Side-chain swaps in a nanobody against a VapC family toxin

The target is a type II toxin-antitoxin system VapC family toxin from Prosthecobacter sp.

Target sequence: MRVFLDTNILLDVLEQRAPHDADSLNVLQCCGTRGHQVFMAWHSLANVFYIYGLKAGEATARKALQELLQVVTIATVGHEQALRAFTLGFTDLEDALQTVSAESCSAQCIITRNGPDFAASPVPVLTPVEFLLQYP

Starting nanobody, numbered sequentially rather than by an antibody scheme: QVQLVESGGGLVQAGDSLRLSCAASGRDFILYPIGWFRQAPGKERERVASILWLTGDTDYADSVKGRFTISRDNAKRTLYLQMNTLKPEDTAVYYCAAEDYRGYFYWGQGTQVTVSS

Predicted complex (target, then binder):
């Protein structure tokens, strides 16, 4: 299946954010083992680099992101997707931008710990625990 | 899905150094703990050192801390174990291993390290 990751799932893994890091890492590992395609937003790359780079240093963040891109694909978006994001009724525009990115790669679900923030999403939303229960 | 091939074992004298290599193929090891185990004659297999490939975070057994260093070369997809100040007690078959989220291990064939006094 095609699975889209919220920026915070990536940060859980890279920053080892207890207690959530194990479940978020297990989602990526499960997708690799089962042959699911995993996607992230283009803008998440910059956000992860900035946030993780502050904690671990830029050289470390750069190396980690290069390795991450071996197992996660950037969803392709353009101007039309950006315009659509403003129509979805999200409070947080960044979450709308992630949602249109998930639509653009035909993701079957978005993985996030913050389900209520994605209430307006037309793409089904699962927490890491919910995903692992449904697709062991 | 992960193939692991060890090399670099041999016979050395106490106090010597030795470097083991593990060629890793596939992409699944990127997200798993990957590392070294050893099994001495008549003993259970034990963890020596591990690294999370994605972040570079390492962990060591107490018996080897300060003497052994695990590292990786991202471009060569190779895991290393630098073993310094070797003791006869370090004599074992050393295995490269990767763990998945279900707790299953992928193993290499092993490489023999023998430390004579």
């Amino acid at each position: 299946m095609r699975v889209f990751l919220d920026t915070n799932i990536l940060l859980d893994v890279l920053e080892q954010r207890a207690p959530h890091d194990a479940d978020s890492l297990n989602v990526l590992q499960c997708c690799g083992t089962r042959g699911h395609q995993v996607f992230m937003a283009w803008h998440s790359l910059a956000n992860v680099f900035y946030i993780y780079g502050l904690k671990a240093g830029e050289a470390t963040a750069r190396k980690a992101l290069q390795e991450l891109l071996q197992v996660v694909t950037i969803a392709t978006v353009g101007h039309e997707q950006a315009l659509r994001a403003f129509t979805l009724g999200f409070t947080d525009l960044e979450d709308a931008l992630q949602t249109v990115s998930a639509e653009s790669c035909s993701a079957q679900c978005i993985i996030t710990r913050n389900g209520p923030d994605f209430a307006a999403s037309p793409v089904p939303v699962l927490t890491p625990v919910e995903f692992l229960l449904q697709y062991p | 899905q992960v193939q692991l091939v060890e090399s670099g074992g041999g016979l050395v004298q106490a106090g010597d150094s030795l470097r083991l290599s593990c060629a890793a193929s596939g992409r699944d090891f990127i997200l798993y703990p990957i590392g070294w185990f050893r099994q001495a004659p008549g003993k259970e297999r034990e963890r020596v050192a591990s690294i999370l490939w994605l972040t570079g975070d390492t962990d060591y057994a107490d018996s080897v801390k300060g003497r052994f260093t695990i590292s990786r070369d991202n471009a060569k997809r190779t895991l290393y174990l630098q073993m310094n100040t070797l003791k006869p007690e370090d004599t074992a078959v050393y295995y490269c291993a990767a763990e998945d989220y279900r707790g299953y291990f992928y193993w290499g064939q092993g490489t023999q390290v023998t430390v004579s006094s």

All structures and shifts in binding described here come from computation, not experiment.

The mutant D28R + Y32F + L54G ranks far lower than the starting nanobody, which remains the reference. In the reference, CDR1 residue Y32 hydrogen bonds to the target's T33 and Q29 backbone, while D28 only grazes target G32. L54, in CDR2, rests against target L14, E67 and L68. Losing the tyrosine hydroxyl or the leucine side chain could be costly, but the mutant cannot be placed reliably on the target, so the cause is unclear.

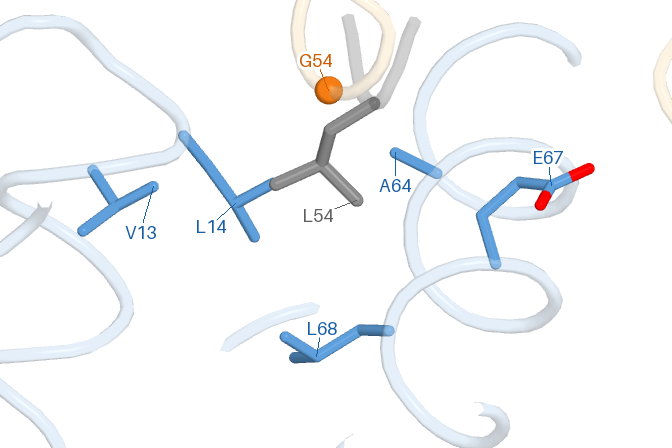
L54G, overlaid on the reference pose near target L14, E67 and L68, with the old side chain gray, the new one orange and target residues blue. The close-ups each come from a single predicted structure, whose polar contacts are dashed; a bond that most other predictions lack is treated as absent in the text.

With T55S, in CDR2, predicted affinity falls. Threonine leans on target L14, whereas serine hydrogen bonds to target Q16 instead. The missing methyl group suggests that covering this leucine is worth more than the added polar contact.

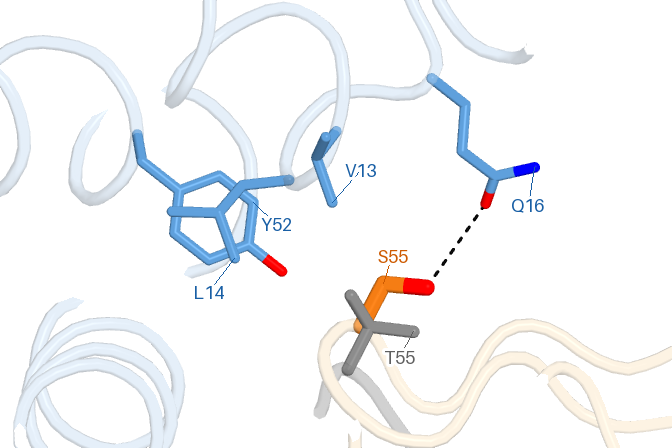
T55S beside target V13, L14, Q16 and Y52.

L31A + T55R is predicted to bind worse. The reference's L31, in CDR1, nestles among target L28, Q29 and V71. Alanine would fill less of that space, and arginine would bring a charge toward target L14. Either could hurt, though there is no dependable pose to check.

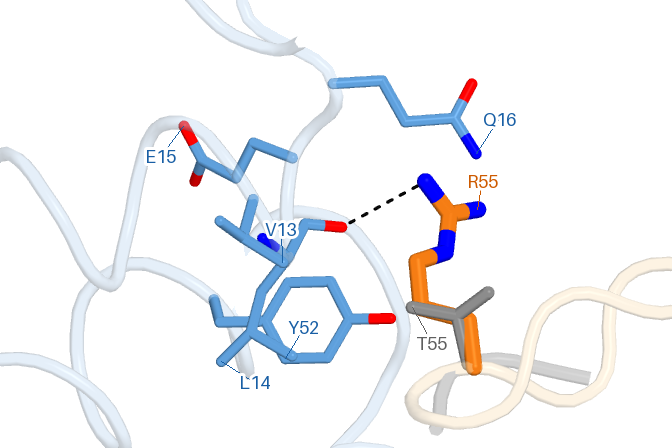
T55R near target L14, E15, Q16 and Y52.

L31F + D57N + E99R ranks higher and becomes the reference. Binder F31 keeps target L28, V71 and its backbone hydrogen bond to Q29, and trades packing against Q29 for the hydrophobic L68. N57, in CDR2, retains a hydrogen bond to target Q16 and now lies against it too, while R99, in CDR3, merely brushes target Q29. An aromatic ring among aliphatic side chains is a plausible source of the gain, but the swaps are not separated.

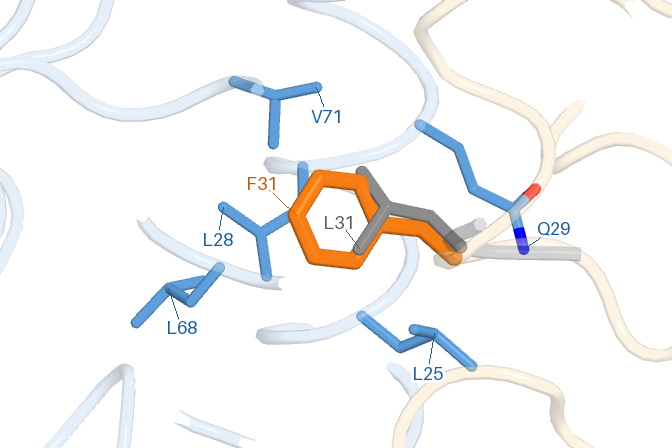
L31F among target L25, L28, Q29, L68 and V71.

D28N leaves predicted affinity about the same and is not kept. Aspartate and asparagine both sit against target G32, so the negative charge at this CDR1 position seems to matter little.

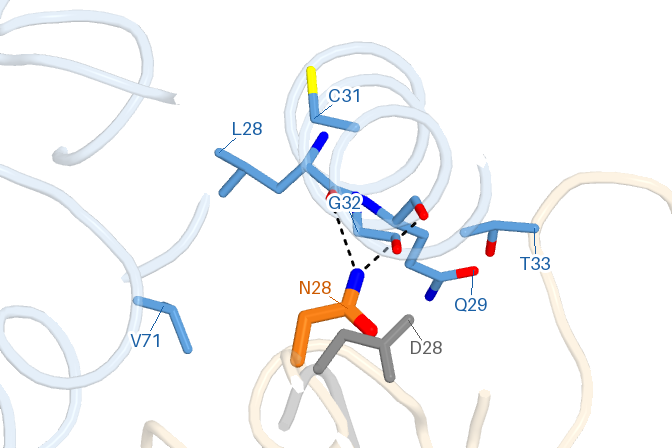
D28N near target L28, G32, T33 and V71.

For L54I + F105Y, predicted affinity rises, and both swaps carry forward. Binder L54 touches target L14 and A64; isoleucine, branched differently, also reaches L68. Position 105, in CDR3, makes no lasting target contact with either ring. This points to a closer hydrophobic fit at 54, although an indirect effect of Y105 remains possible.

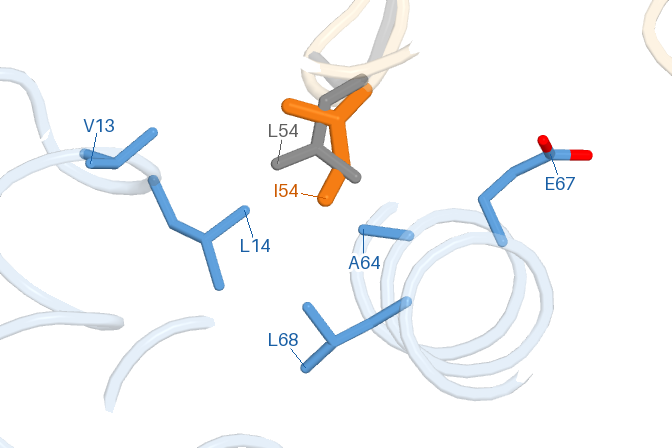
L54I beside target L14, A64 and L68.

P33Y is predicted to bind far better, making this mutant the new reference. The CDR1 proline hardly reaches target Q29, but tyrosine lies against target L25 and hydrogen bonds to Q16. A nonpolar ring with a polar tip appears well suited to a surface where leucine and glutamine are neighbors. The gain comes even though binder Y32 loses its hydrogen bond to target T33.

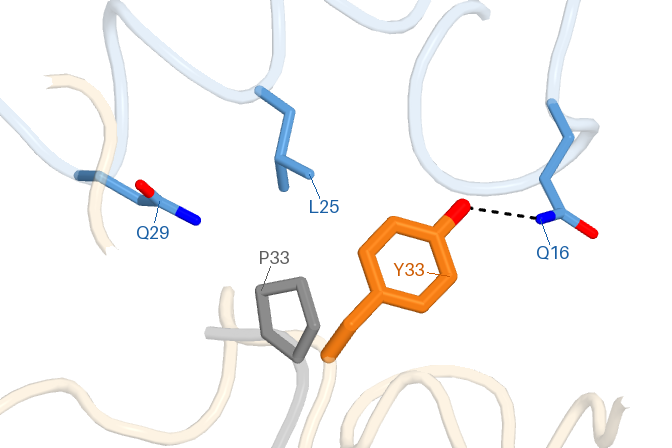
P33Y with target Q16, L25 and Q29.

F31Y + D100R + Y101F ranks far lower. In the reference, CDR3 residue Y101 spreads across target N26, Q29, C30, T33 and L132 and hydrogen bonds to R34, while D100 skims Q29. The swaps remove the hydroxyl from 101, reverse the charge next to it, and add a hydroxyl to the hydrophobic site of binder F31. Each is a possible liability, and no trustworthy pose emerges to distinguish them.

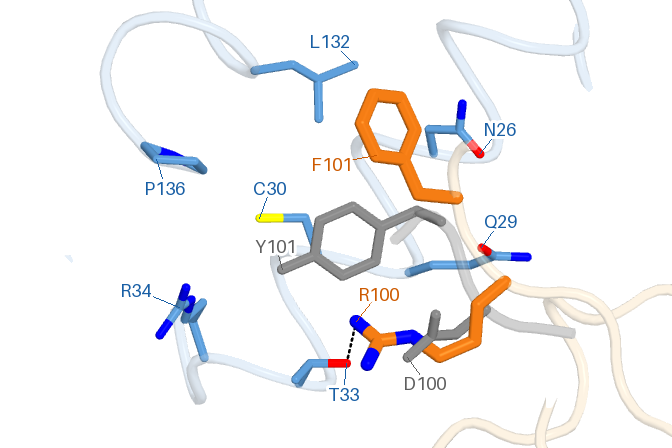
Y101F and D100R near target N26, Q29, T33, R34 and L132.

With Y32Q, predicted affinity falls steeply. The tyrosine ring lies on target Q29, whereas glutamine finds no stable partner. The pose shifts, separating binder I30 from target V71 and breaking the hydrogen bonds from binder Y33 to target Q16 and from framework N74 to target E67. Y32 may therefore help seat the whole nanobody.

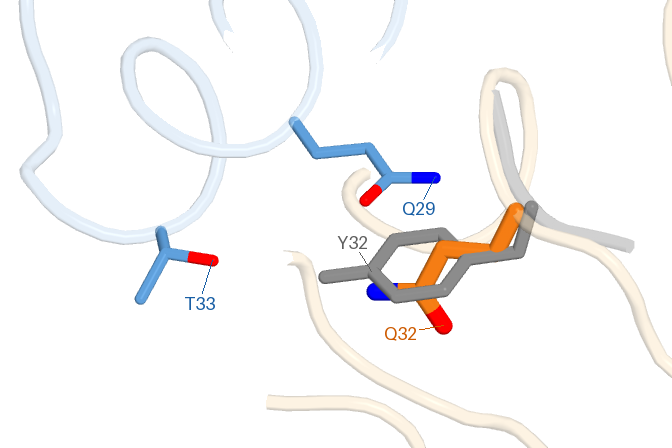
Y32Q beside target Q29 and T33.

Y32D is predicted to bind worse than the reference. Aspartate only grazes target Q29, and a new contact between binder L52 and target L25 evidently does not compensate. Loss of the ring fits both single swaps at 32, though it does not explain why aspartate costs less than glutamine.

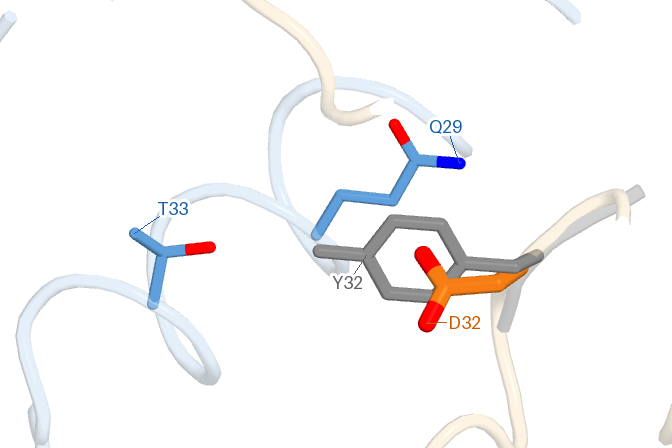
Y32D beside target Q29 and T33.

Y101N ranks much lower. Asparagine preserves the backbone hydrogen bond to target Q29, packs against A22, L25 and N26, and hydrogen bonds to the A22 backbone. It gives up the tyrosine's reach to target C30, T33, R34 and L132. A small amide apparently cannot replace that broad coverage, even when it finds new partners.

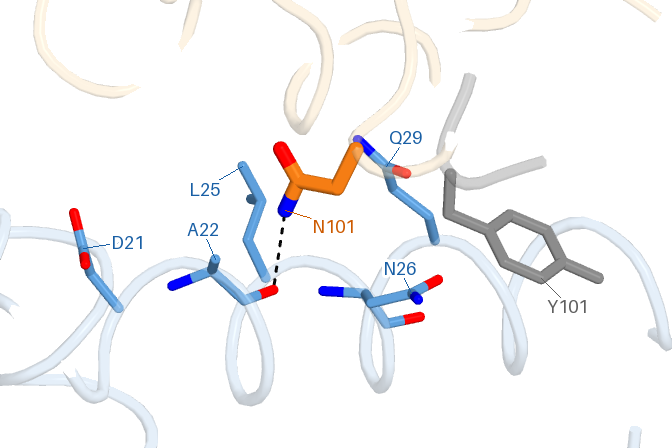
Y101N, with the old binder overlaid on the new pose, near target A22, L25, N26 and Q29.

Y33I + N57R + R102Y is predicted to bind far worse. Binder I33 still touches target L25 but cannot hydrogen bond to Q16. The other swaps look benign: R57 keeps its bond to target Q16, and Y102, in CDR3, replaces a like-charge encounter with target R34 by a hydrogen bond. Losing Y33 is a likely cost, given the effect of P33Y, but it is not isolated here.

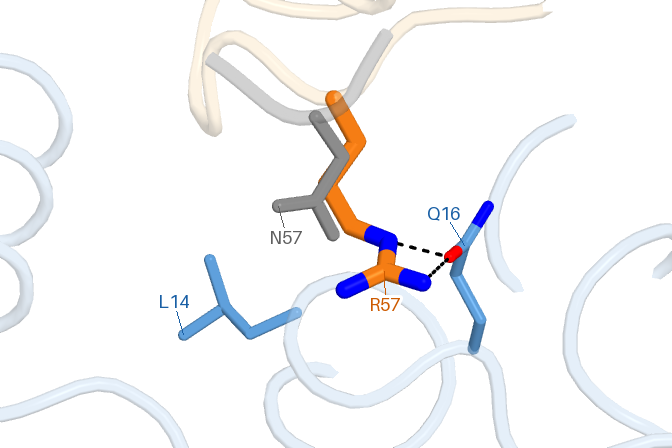
N57R beside target L14 and Q16.

For F31L + Y33S + Y101N, predicted affinity falls sharply. Binder L31 no longer reaches target L68, S33 loses Q16 and L25, and N101 covers only N26 and Q29. Binder W53 and R77 gain a hydrogen bond and a salt bridge, respectively, to target E67, seemingly poor compensation for the lost rings. Y101N alone already carries a large penalty.

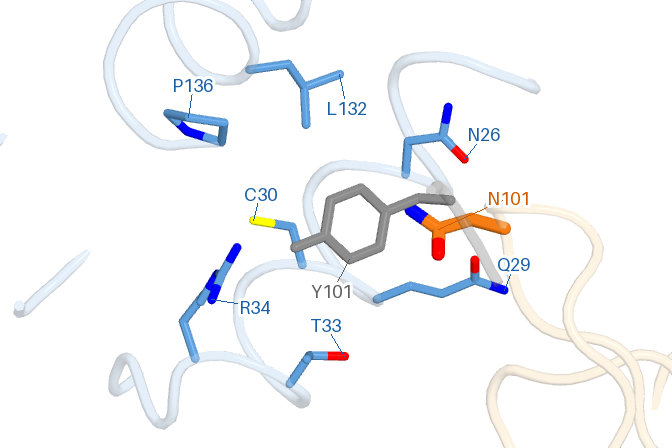
Y101N near target N26, Q29, C30, T33, R34 and L132.

W53K + R99N ranks far below the reference. Beforehand, W53 in CDR2 and R99 in CDR3 make only glancing contact with target E67 and Q29, respectively, and afterward the pose is uncertain. The contacts do not explain this result; one or both residues might support loop shape.

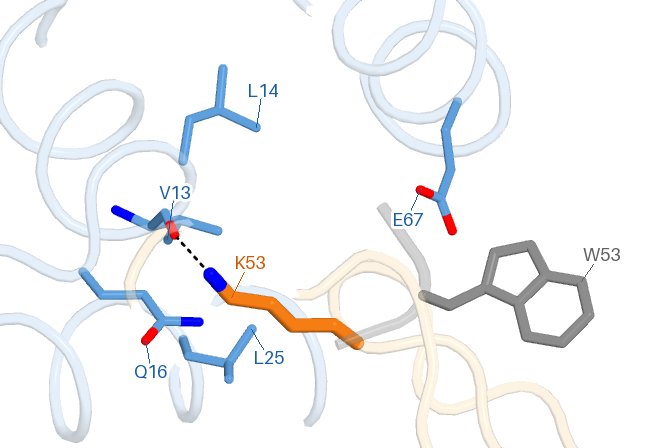
W53K near target L14, Q16, L25 and E67.

Y33H + I54L + N57D is predicted to bind worse. Binder H33 scarcely meets target L25 and lacks the bond to Q16, L54 loses target L68, and D57 stays bonded to Q16. Framework N74 also loses its hydrogen bond to target E67. A poorer fit at 33 and 54 would agree with the earlier mutants.

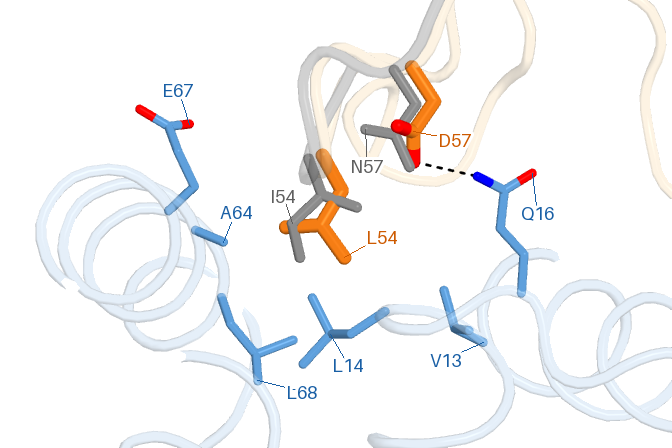
I54L and N57D with target L14, Q16, A64 and L68.

R27H + D100A ranks about level, so the reference stands. In CDR1, histidine drops the arginine's hydrogen bond to the target G32 backbone, while position 100 stays at the fringe of target Q29. Binder Y33 and Y101 lose hydrogen bonds to target Q16 and Q29, but framework R77 gains a salt bridge to target E67 and a hydrogen bond to Q70. These changes may offset each other.

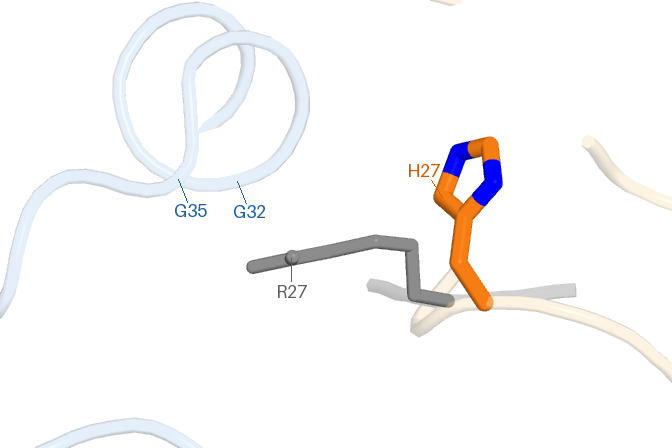
R27H near target G32 and G35.

With D28W + I54V + N57S, predicted affinity is essentially unchanged, and the swaps are not adopted. Binder D28 just brushes target V71, whereas tryptophan covers L28, G32, V38 and V71. The shorter V54 loses target L68, and S57 keeps the bond to Q16. Gains and losses may cancel, or the added packing may simply be worth little.

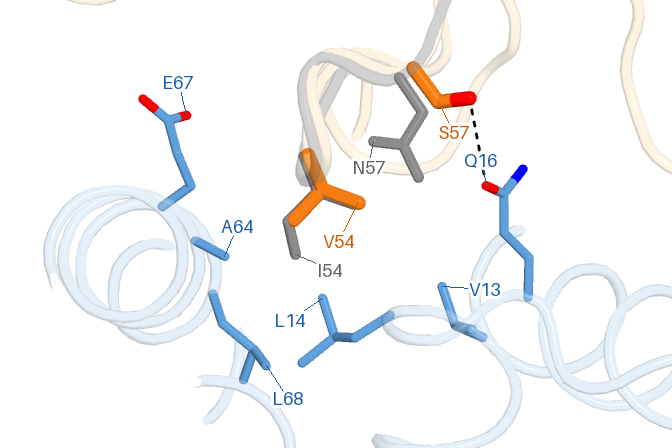
I54V and N57S with target L14, Q16, A64 and L68.

The best design overall carries L31F + P33Y + L54I + D57N + E99R + F105Y. It is predicted to bind far better than the starting nanobody, and its interface is modeled with confidence.

Final sequence: QVQLVESGGGLVQAGDSLRLSCAASGRDFIFYYIGWFRQAPGKERERVASILWITGNTDYADSVKGRFTISRDNAKRTLYLQMNTLKPEDTAVYYCAARDYRGYYYWGQGTQVTVSS

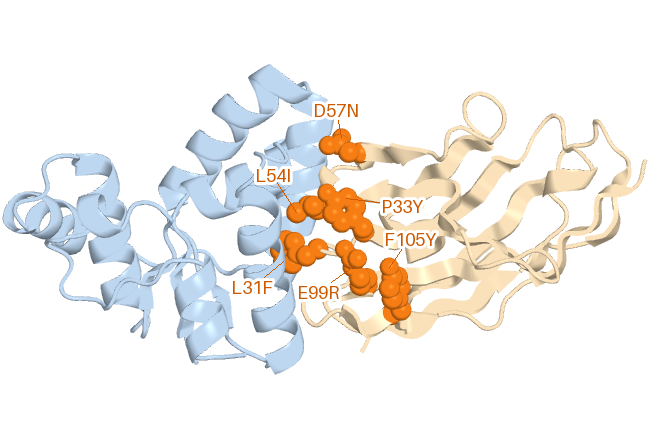
The final complex, with the target pale blue, the binder pale orange and side chains that differ from the start as orange spheres.

Against this target, the predictions favor aromatic side chains in CDR1 and CDR3. The clearest evidence is for the binder's tyrosines: Y33 between target L25 and Q16, Y32 on Q29, and Y101 across the helical surface from N26 to R34. Threonine is preferred to serine at 55, probably for covering target L14. F31, against target L28, L68 and V71, and I54, against L14, A64 and L68, supply hydrophobic packing, although their support comes only from combined swaps.

Binder position 57 reaches target Q16 with various polar side chains, and 27, 28 and 100 tolerate some change. The predictions disfavor replacing the interface tyrosines with smaller polar residues and, less certainly, trimming 31 or 54 to tiny side chains or replacing W53 and R99 together. They favor keeping the ring packing intact over trading it for new hydrogen bonds or salt bridges.